# Fitting a minibinder to a Prevotella NUMOD4 domain-containing protein

The surface covered by this 64-residue minibinder consisted mostly of strands and loops, with exposed hydrophobic side chains lying among charged residues and accessible backbone. It belonged to a NUMOD4 domain-containing protein from Prevotella.

Target sequence: MEEKKIIAYKGFDKDDWVDVKGYEGLYKVSSKGFVFSLARKVCSGRSYGVREIGGTILKRRVDKDGYLCVSLCKDGKRKTHRIHRLVANNFLDNPNNYNIVNHKDECKTNNSVENLEWCTVDYNNHYGKGYNRNYKQKAVIMLSMDMIIIETFDSISRAAFFVNGNRNTISKHCCSKSARPYKGYLWRF

Starting binder: SLEERLDRMIGYLAQLRALAEELGVRLSQEAWRDIGEAMNSMSPEELREFVARVMEEIRRLANQ

This is the structural model for those sequences.
């Protein structure tokens, strides 16, 4: 399938798309943090069996630290990439050669380019509410299915404890503004 | 819309939490819940007035 058709069909045609640096002709990344594997033909082993691979948006997985990532293959080698870094490397200038990519809304799964910035380690550690070292404590709002505020928590951990749930799942629901319930509630930052 | 109303309430809660933290005021979990629950029944004008009153109370507490 042609990349343009798949991109348009899924509603991704409004995103800016560029080749991933170092993977030209193999993968593209969008300004919203989606990764497209380009359709290509490969030979199957020693036979002349020709197979088409790619032509798909890659499934993105969350790593142990809460970042979205994908695995990219080139020349028979597979390498895992964090999507926020893919977006920043391919869409954002880095004239000062900073090493850290910060999420402005503190949501590790929101990799839209407008939410990302290159920064220093020190800036990233103090990011949030001015010079506050509690940057990872983000208030969480628990809602009914009718979007009525039921409870607020000063951290994801407190919210997770309250519902006997998983903090990464609550974070994911908050970041995506999910319409699906978790533990019977909707969740927002 | 319902989502716009919710986004407004969430935005105000974030502003209140930011002010409290800036001024070193710590409200209880129950106080934050009560603030959020009160917002559920407010028109946009009532919400603006309520938030202004809560901000004033936070500033008053900071001066104790």
């Amino acid at each position: 399938m042609e990349e343009k058709k798949i991109i348009a069909y899924k509603g991704f045609d409004k995103d800016d798309w560029v080749d991933v640096k170092g993977y030209e002709g193999l993968y593209k990344v969008s300004s919203k943090g989606f990764v497209f594997s380009l359709a290509r033909k490969v030979c199957s082993g020693r036979s002349y069996g020709v197979r088409e691979i790619g032509g798909t948006i890659l499934k993105r997985r969350v790593d142990k630290d809460g970042y979205l990532c994908v695995s990219l293959c080139k020349d028979g080698k597979r390498k895992t990439h964090r999507i926020h870094r893919l977006v920043a490397n391919n869409f954002l200038d880095n004239p000062n050669n900073y090493n850290i990519v910060n999420h402005k809304d503190e949501c590790k799964t929101n990799n839209s380019v407008e939410n990302l910035e290159w920064c220093t380690v020190d800036y990233n550690n103090h990011y949030g509410k001015g010079y506050n070292r509690n940057y990872k404590q983000k208030a969480v709002i628990m809602l009914s299915m009718d979007m009525i505020i039921i409870e607020t928590f000063d951290s994801i951990s407190r919210a997770a404890f309250f519902v006997n749930g998983n903090r990464n799942t609550i974070s994911k629901h908050c970041c995506s503004k999910s319409a699906r319930p978790y533990k019977g509630y909707l969740w927002r930052f | 819309s319902l989502e716009e109303r919710l986004d407004r309430m969430i935005g105000y809660l974030a502003q209140l939490r930011a002010l409290a933290e800036e001024l070193g005021v710590r409200l209880s979990q129950e106080a934050w819940r009560d603030i959020g629950e009160a917002m559920n029944s407010m028109s946009p004008e009532e919400l603006r007035e309520f938030v202004a009153r809560v901000m004033e109370e936070i500033r008053r507490l900071a001066n104790q």

On binder helix 1, L6, M9 and I10 covered target L143, M147, I149, I141 and R188, while R17 hydrogen-bonded to target T152. On helix 2, Q29 and R33 engaged target E151, and N40 bonded to the backbone of target I149. Throughout, residues numbered above 64 are the target's and the rest are the binder's.

All structures and binding outcomes here were computed, and none was measured. Each mutant was built on and compared with the baseline, the best design up to that point.

## 1. L2->K and L6->V

Predicted binding for L2->K with L6->V showed a gain over the starting design. The smaller valine kept leucine's contacts with target L143 and M147, and position 2 still only grazed D146 and M147. Binder R5 gained a hydrogen bond to the M147 backbone, perhaps because helix 1 settled differently. Both swaps entered the baseline.

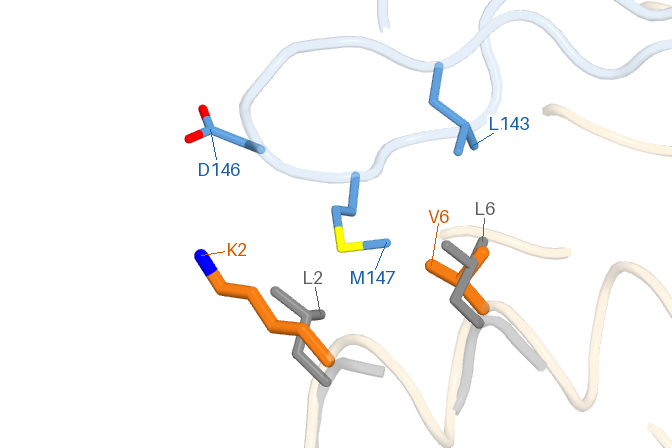
L6->V and L2->K near target L143, D146 and M147, with old side chains gray, new ones orange and target residues blue. Throughout, dashed lines are the polar contacts of just the one model drawn; the discussion ignores those that don't recur across predictions.

## 2. E3->K and V6->P

By the model's reckoning, E3->K with V6->P made a far weaker binder than the baseline. Both original residues had rested on target M147, and the mutant could not be placed reliably. Proline may have distorted helix 1, although the charge reversal could also have mattered.

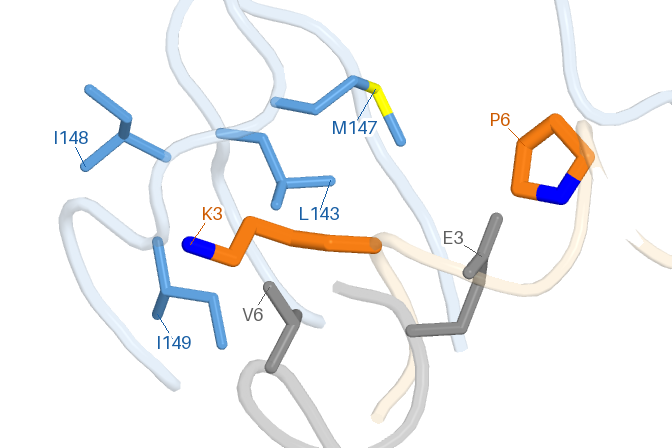
E3->K and V6->P near target L143, M147, I148 and I149.

## 3. I10->Y and R17->F

With I10->Y and R17->F, predicted affinity was greatly diminished. Y10 kept target I141 and reached A139 and F189, but left R188. F17 lay against A139 and T152 through D154, without arginine's hydrogen bond to T152. The added aromatic contact apparently did not replace what was lost.

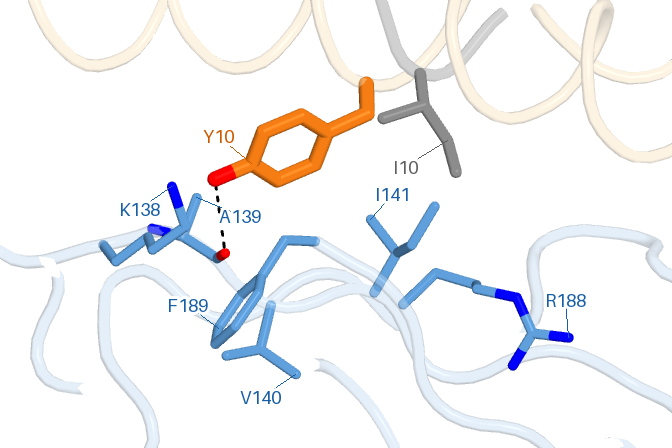
I10->Y near target A139, I141, R188 and F189.

## 4. I10->A and W32->F

What I10->A and W32->F produced was essentially unaltered binding in the model. A10 only brushed target I141 and F189, but binder V6 picked up R188, possibly compensating. Position 32, on helix 2, stayed marginal to T152. Neither swap was kept.

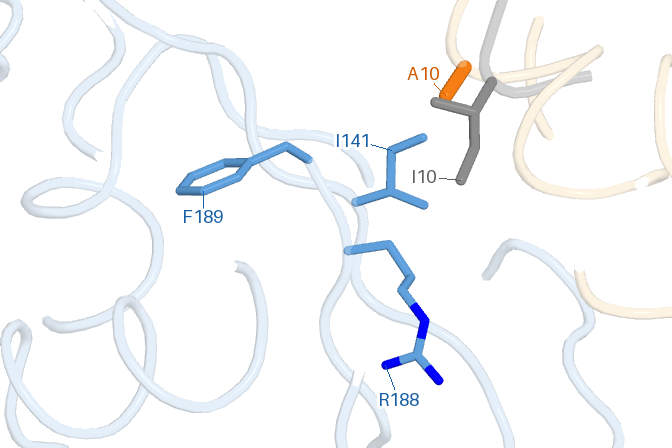
I10->A near target I141, R188 and F189.

## 5. L13->F and R33->Y

Applied to the baseline, L13->F and R33->Y strongly disfavored predicted binding. L13 had skimmed target I141, I149 and T152 from helix 1, and R33 had formed a salt bridge with E151. No dependable complex emerged, so crowding at 13 and loss of charge at 33 remained only possible causes.

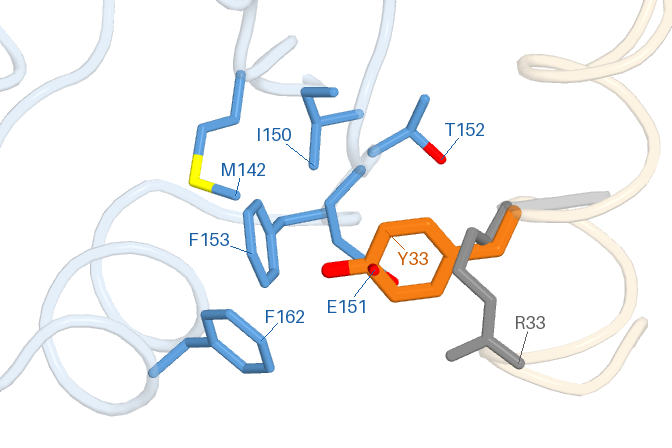
R33->Y, laid onto the earlier design's pose, near target I150, E151 and F153.

## 6. Q29->M and G36->Y

Next came Q29->M with G36->Y, and computed affinity worsened sharply. Q29 had hydrogen-bonded to target E151 and the T152 backbone, which methionine is ill-equipped to do. G36 had sat just within reach of I149, perhaps leaving no room for a ring. The mutant's placement was uncertain.

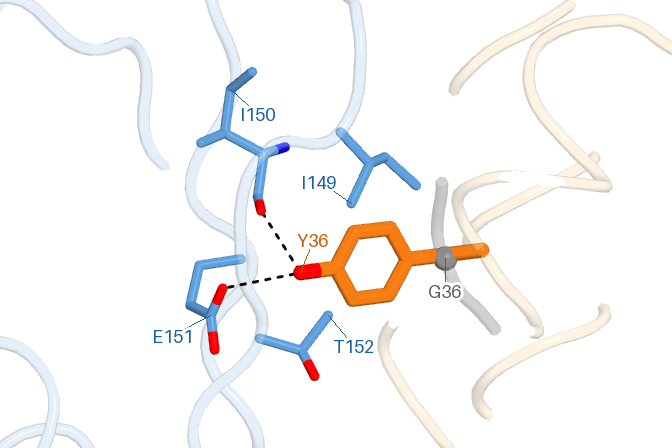
G36->Y near target I149, I150, E151 and T152.

## 7. I10->E and R33->K

For I10->E with R33->K, the result was a large loss of predicted binding, with no trustworthy docked arrangement. Putting a charge where isoleucine had covered hydrophobic target I141 was plausibly costly. Lysine preserved the charge at 33, though not necessarily arginine's pairing with E151.

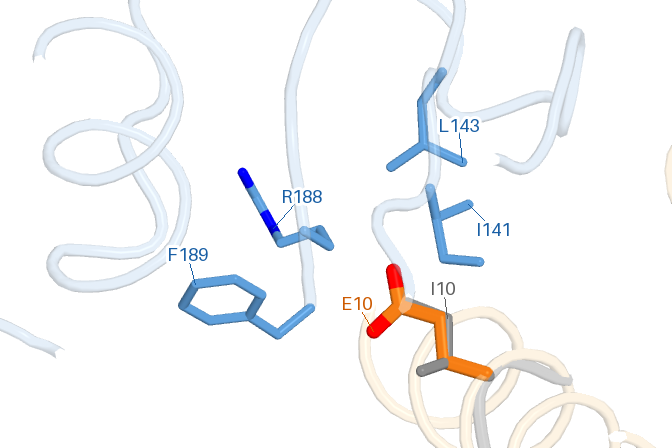
I10->E, laid onto the earlier design's pose, near target I141, L143, R188 and F189.

## 8. E3->I and N40->V

The model judged the E3->I and N40->V mutant a much weaker binder and could not settle its position. E3 had touched target M147, while N40 had lain against I148 and I149. Valine's side chain cannot reproduce asparagine's hydrogen bond to the I149 backbone, which may have contributed.

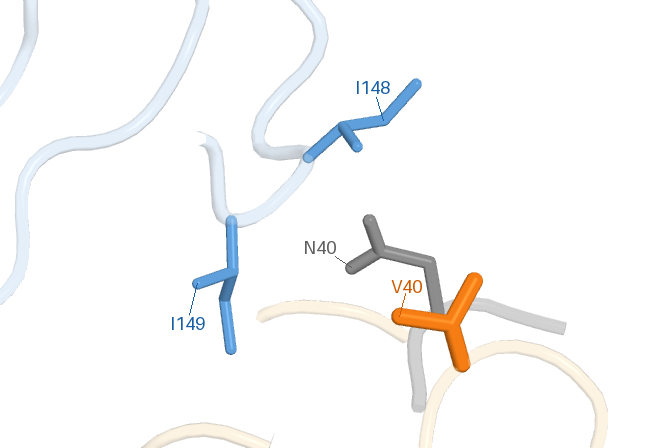
N40->V near target I148 and I149.

## 9. K2->Y and W32->Y

After K2->Y and W32->Y, expected affinity fell far below the baseline's. K2 had made only glancing contact with target D146 and M147, as had W32 with T152. Such light contacts did not explain the loss, and the mutant gave no reliable structure to inspect.

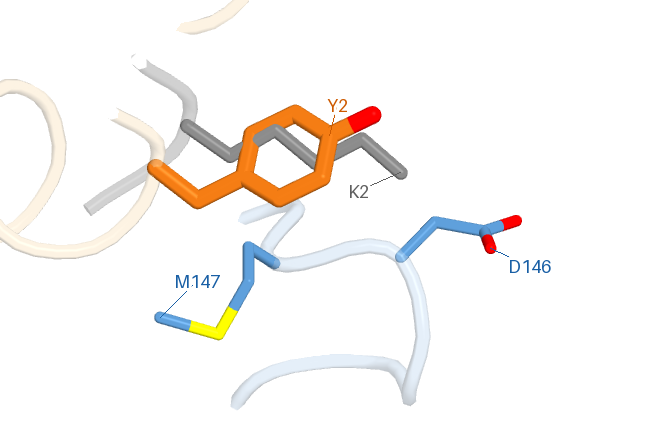
K2->Y near target D146 and M147.

## 10. V6->E and E37->Q

V6->E and E37->Q produced much weaker modelled binding. E6 exchanged contact with target L143 for a salt bridge to R188, and binder R5 lost its bond to M147. Q37 bonded to the backbone of I150, a residue E37 had hardly reached, while binder K2 and E21 gained salt bridges to D146 and K136. These polar gains seemingly could not offset placing a carboxylate on a hydrophobic patch.

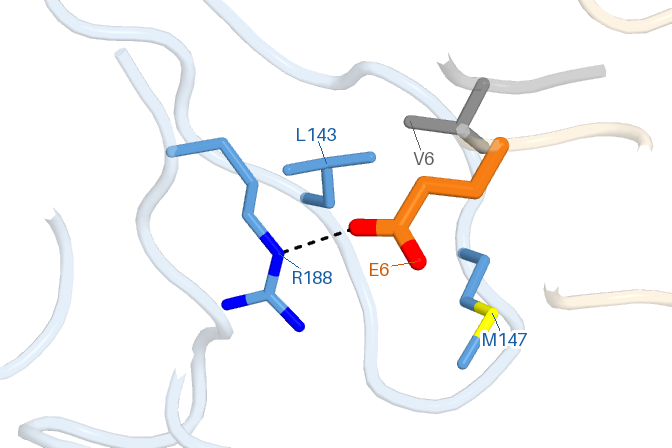
V6->E near target L143, M147 and R188.

## 11. M9->I and E21->D

Together, M9->I and E21->D favored predicted binding. I9 maintained methionine's hydrophobic contact with target I149. Farther along helix 1, D21 formed a salt bridge with K136, where the baseline's E21 had lacked a stable partner. Binder Q29 also regained contact with F153. Either swap could have been responsible, and both joined the baseline.

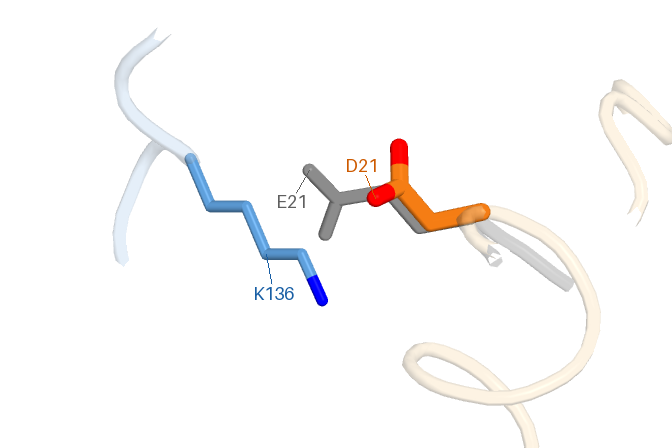
E21->D near target K136.

## 12. E3->L and W32->L

E3->L and W32->L followed, and predicted affinity worsened greatly. The old residues had met target M147 and, faintly, T152, but the new ones could not be located with confidence. Leucine would ordinarily suit a methionine neighbor, so the contacts offered no clear cause.

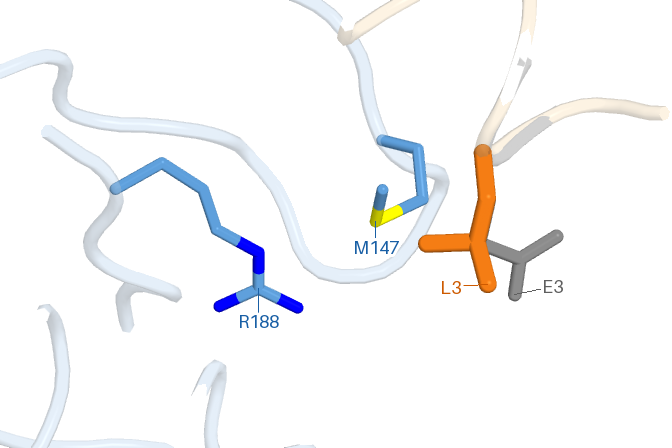
E3->L, laid onto the earlier design's pose, near target M147 and R188.

## 13. E3->D and W32->R

Computed binding for E3->D with W32->R showed a large loss. D3 still lay on target M147. Unlike tryptophan, R32 paired with D154, but it also approached the positive R158. Binder R17 traded its T152 bond for backbone bonds to Q137 and D154, and Q29 left F153. Repulsion and rearrangement may have outweighed the new salt bridge.

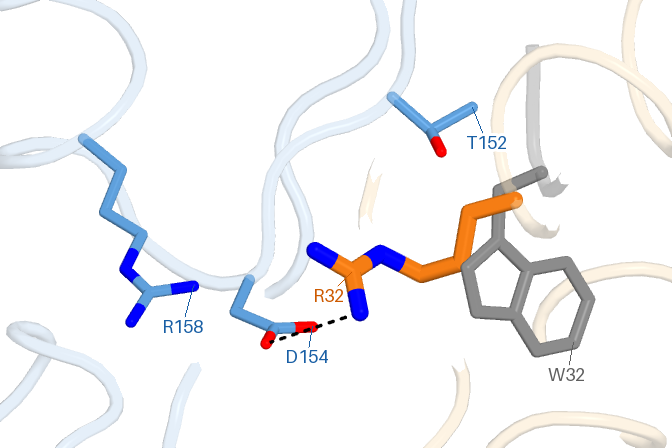
W32->R near target T152, D154 and R158.

## 14. R5->F and D21->E

By the model's estimate, R5->F with D21->E made a weaker binder. F5 gave up the hydrogen bond to the target's M147 backbone, and E21 gave up the K136 salt bridge. Either loss could have accounted for the decline, which occurred despite a new bond from binder K2 to the D146 backbone.

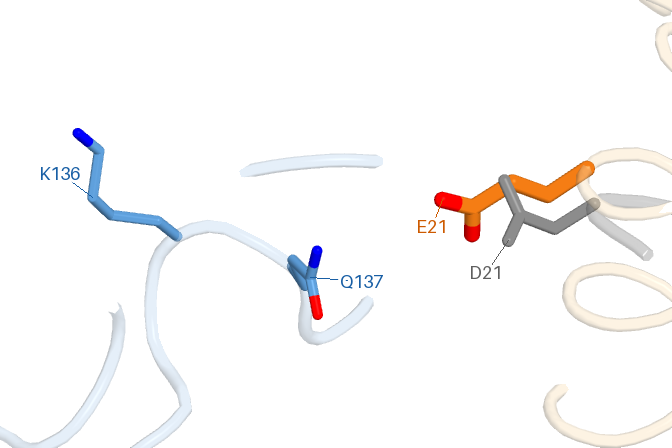
D21->E near target K136 and Q137.

## 15. Q29->R and E37->R

With Q29->R and E37->R, predicted affinity improved. R29 turned glutamine's hydrogen bond with target E151 into a salt bridge, while binder R33 lost its own bridge there. R29 also kept F153 and reached F162, and R37 replaced a marginal contact with a bond to the I150 backbone. Arginine's long chain and charged tip plausibly suited this mix of aromatic and acidic surface. Both swaps were carried forward.

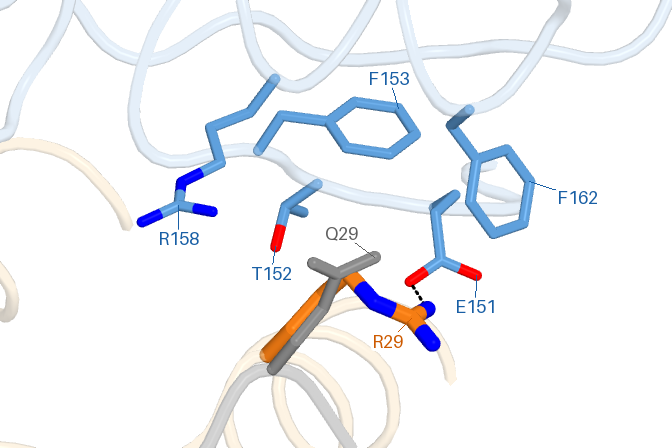
Q29->R near target E151, F153 and F162.

## 16. E3->M and R29->Y

What E3->M and R29->Y produced was weaker predicted binding. Y29 hydrogen-bonded to target E151 and touched F153, but lacked the salt bridge and the F162 contact. M3 stayed on M147, while binder K2 lost that contact and D7 lost a salt bridge to K177. Changes on either helix could have mattered, and the baseline stood.

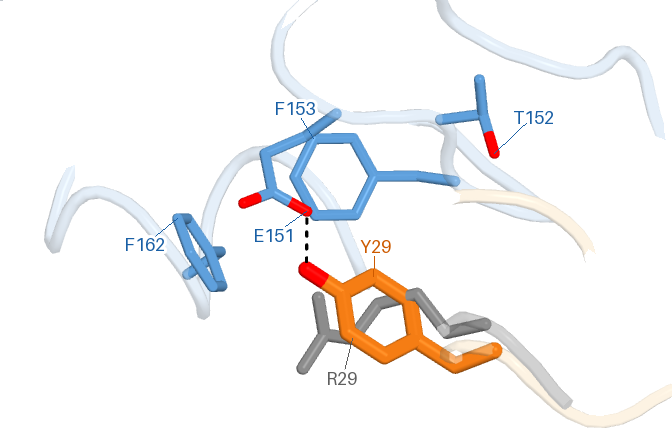
R29->Y near target E151, T152, F153 and F162.

## The best design and what the target wanted

Mutant 15 was the best overall, carrying L2->K, L6->V, M9->I, E21->D, Q29->R and E37->R. It was predicted to bind far better than the start, through a confidently modelled interface.

Final binder: SKEERVDRIIGYLAQLRALADELGVRLSREAWRDIGRAMNSMSPEELREFVARVMEEIRRLANQ

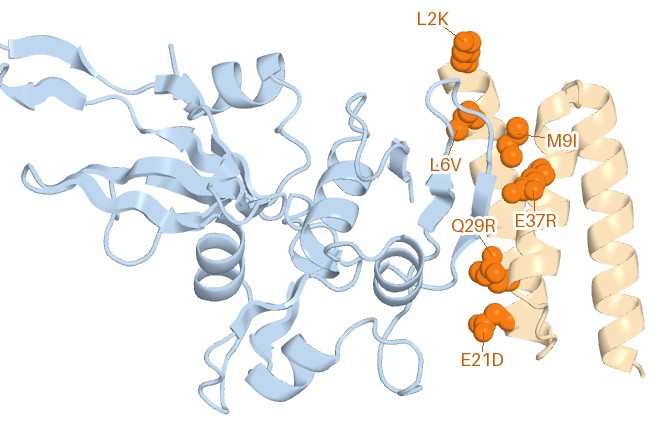
The final complex, with the target pale blue, the binder pale orange and side chains that differ from the start as orange spheres.

On binder helix 1, the predictions favored aliphatic residues over the hydrophobic patch: V6 on target L143 and M147, I9 on I149, and I10 on I141, although alanine at 10 was tolerated alongside W32->F. Polar contacts surrounded these, from R5 to the M147 backbone, D7 to K177, and R17 to T152 and D154. D21 accompanied a gain, but its K136 bridge was not among the final contacts.

On helix 2, they favored arginine at 29 against target E151, F153 and F162, with R33 resting on E151. Side chains able to hydrogen-bond to the target backbone suited positions 37 and 40.

The predictions disfavored mutants with proline at 6, glutamate at 6 or 10, or aromatic residues at 13, 36 or in place of the interface arginines. Every mutant that changed E3 also fared worse, as did every replacement of W32 except phenylalanine. Because the swaps came in pairs, these preferences were inferred from combinations, and extra contacts alone did not ensure better predicted binding.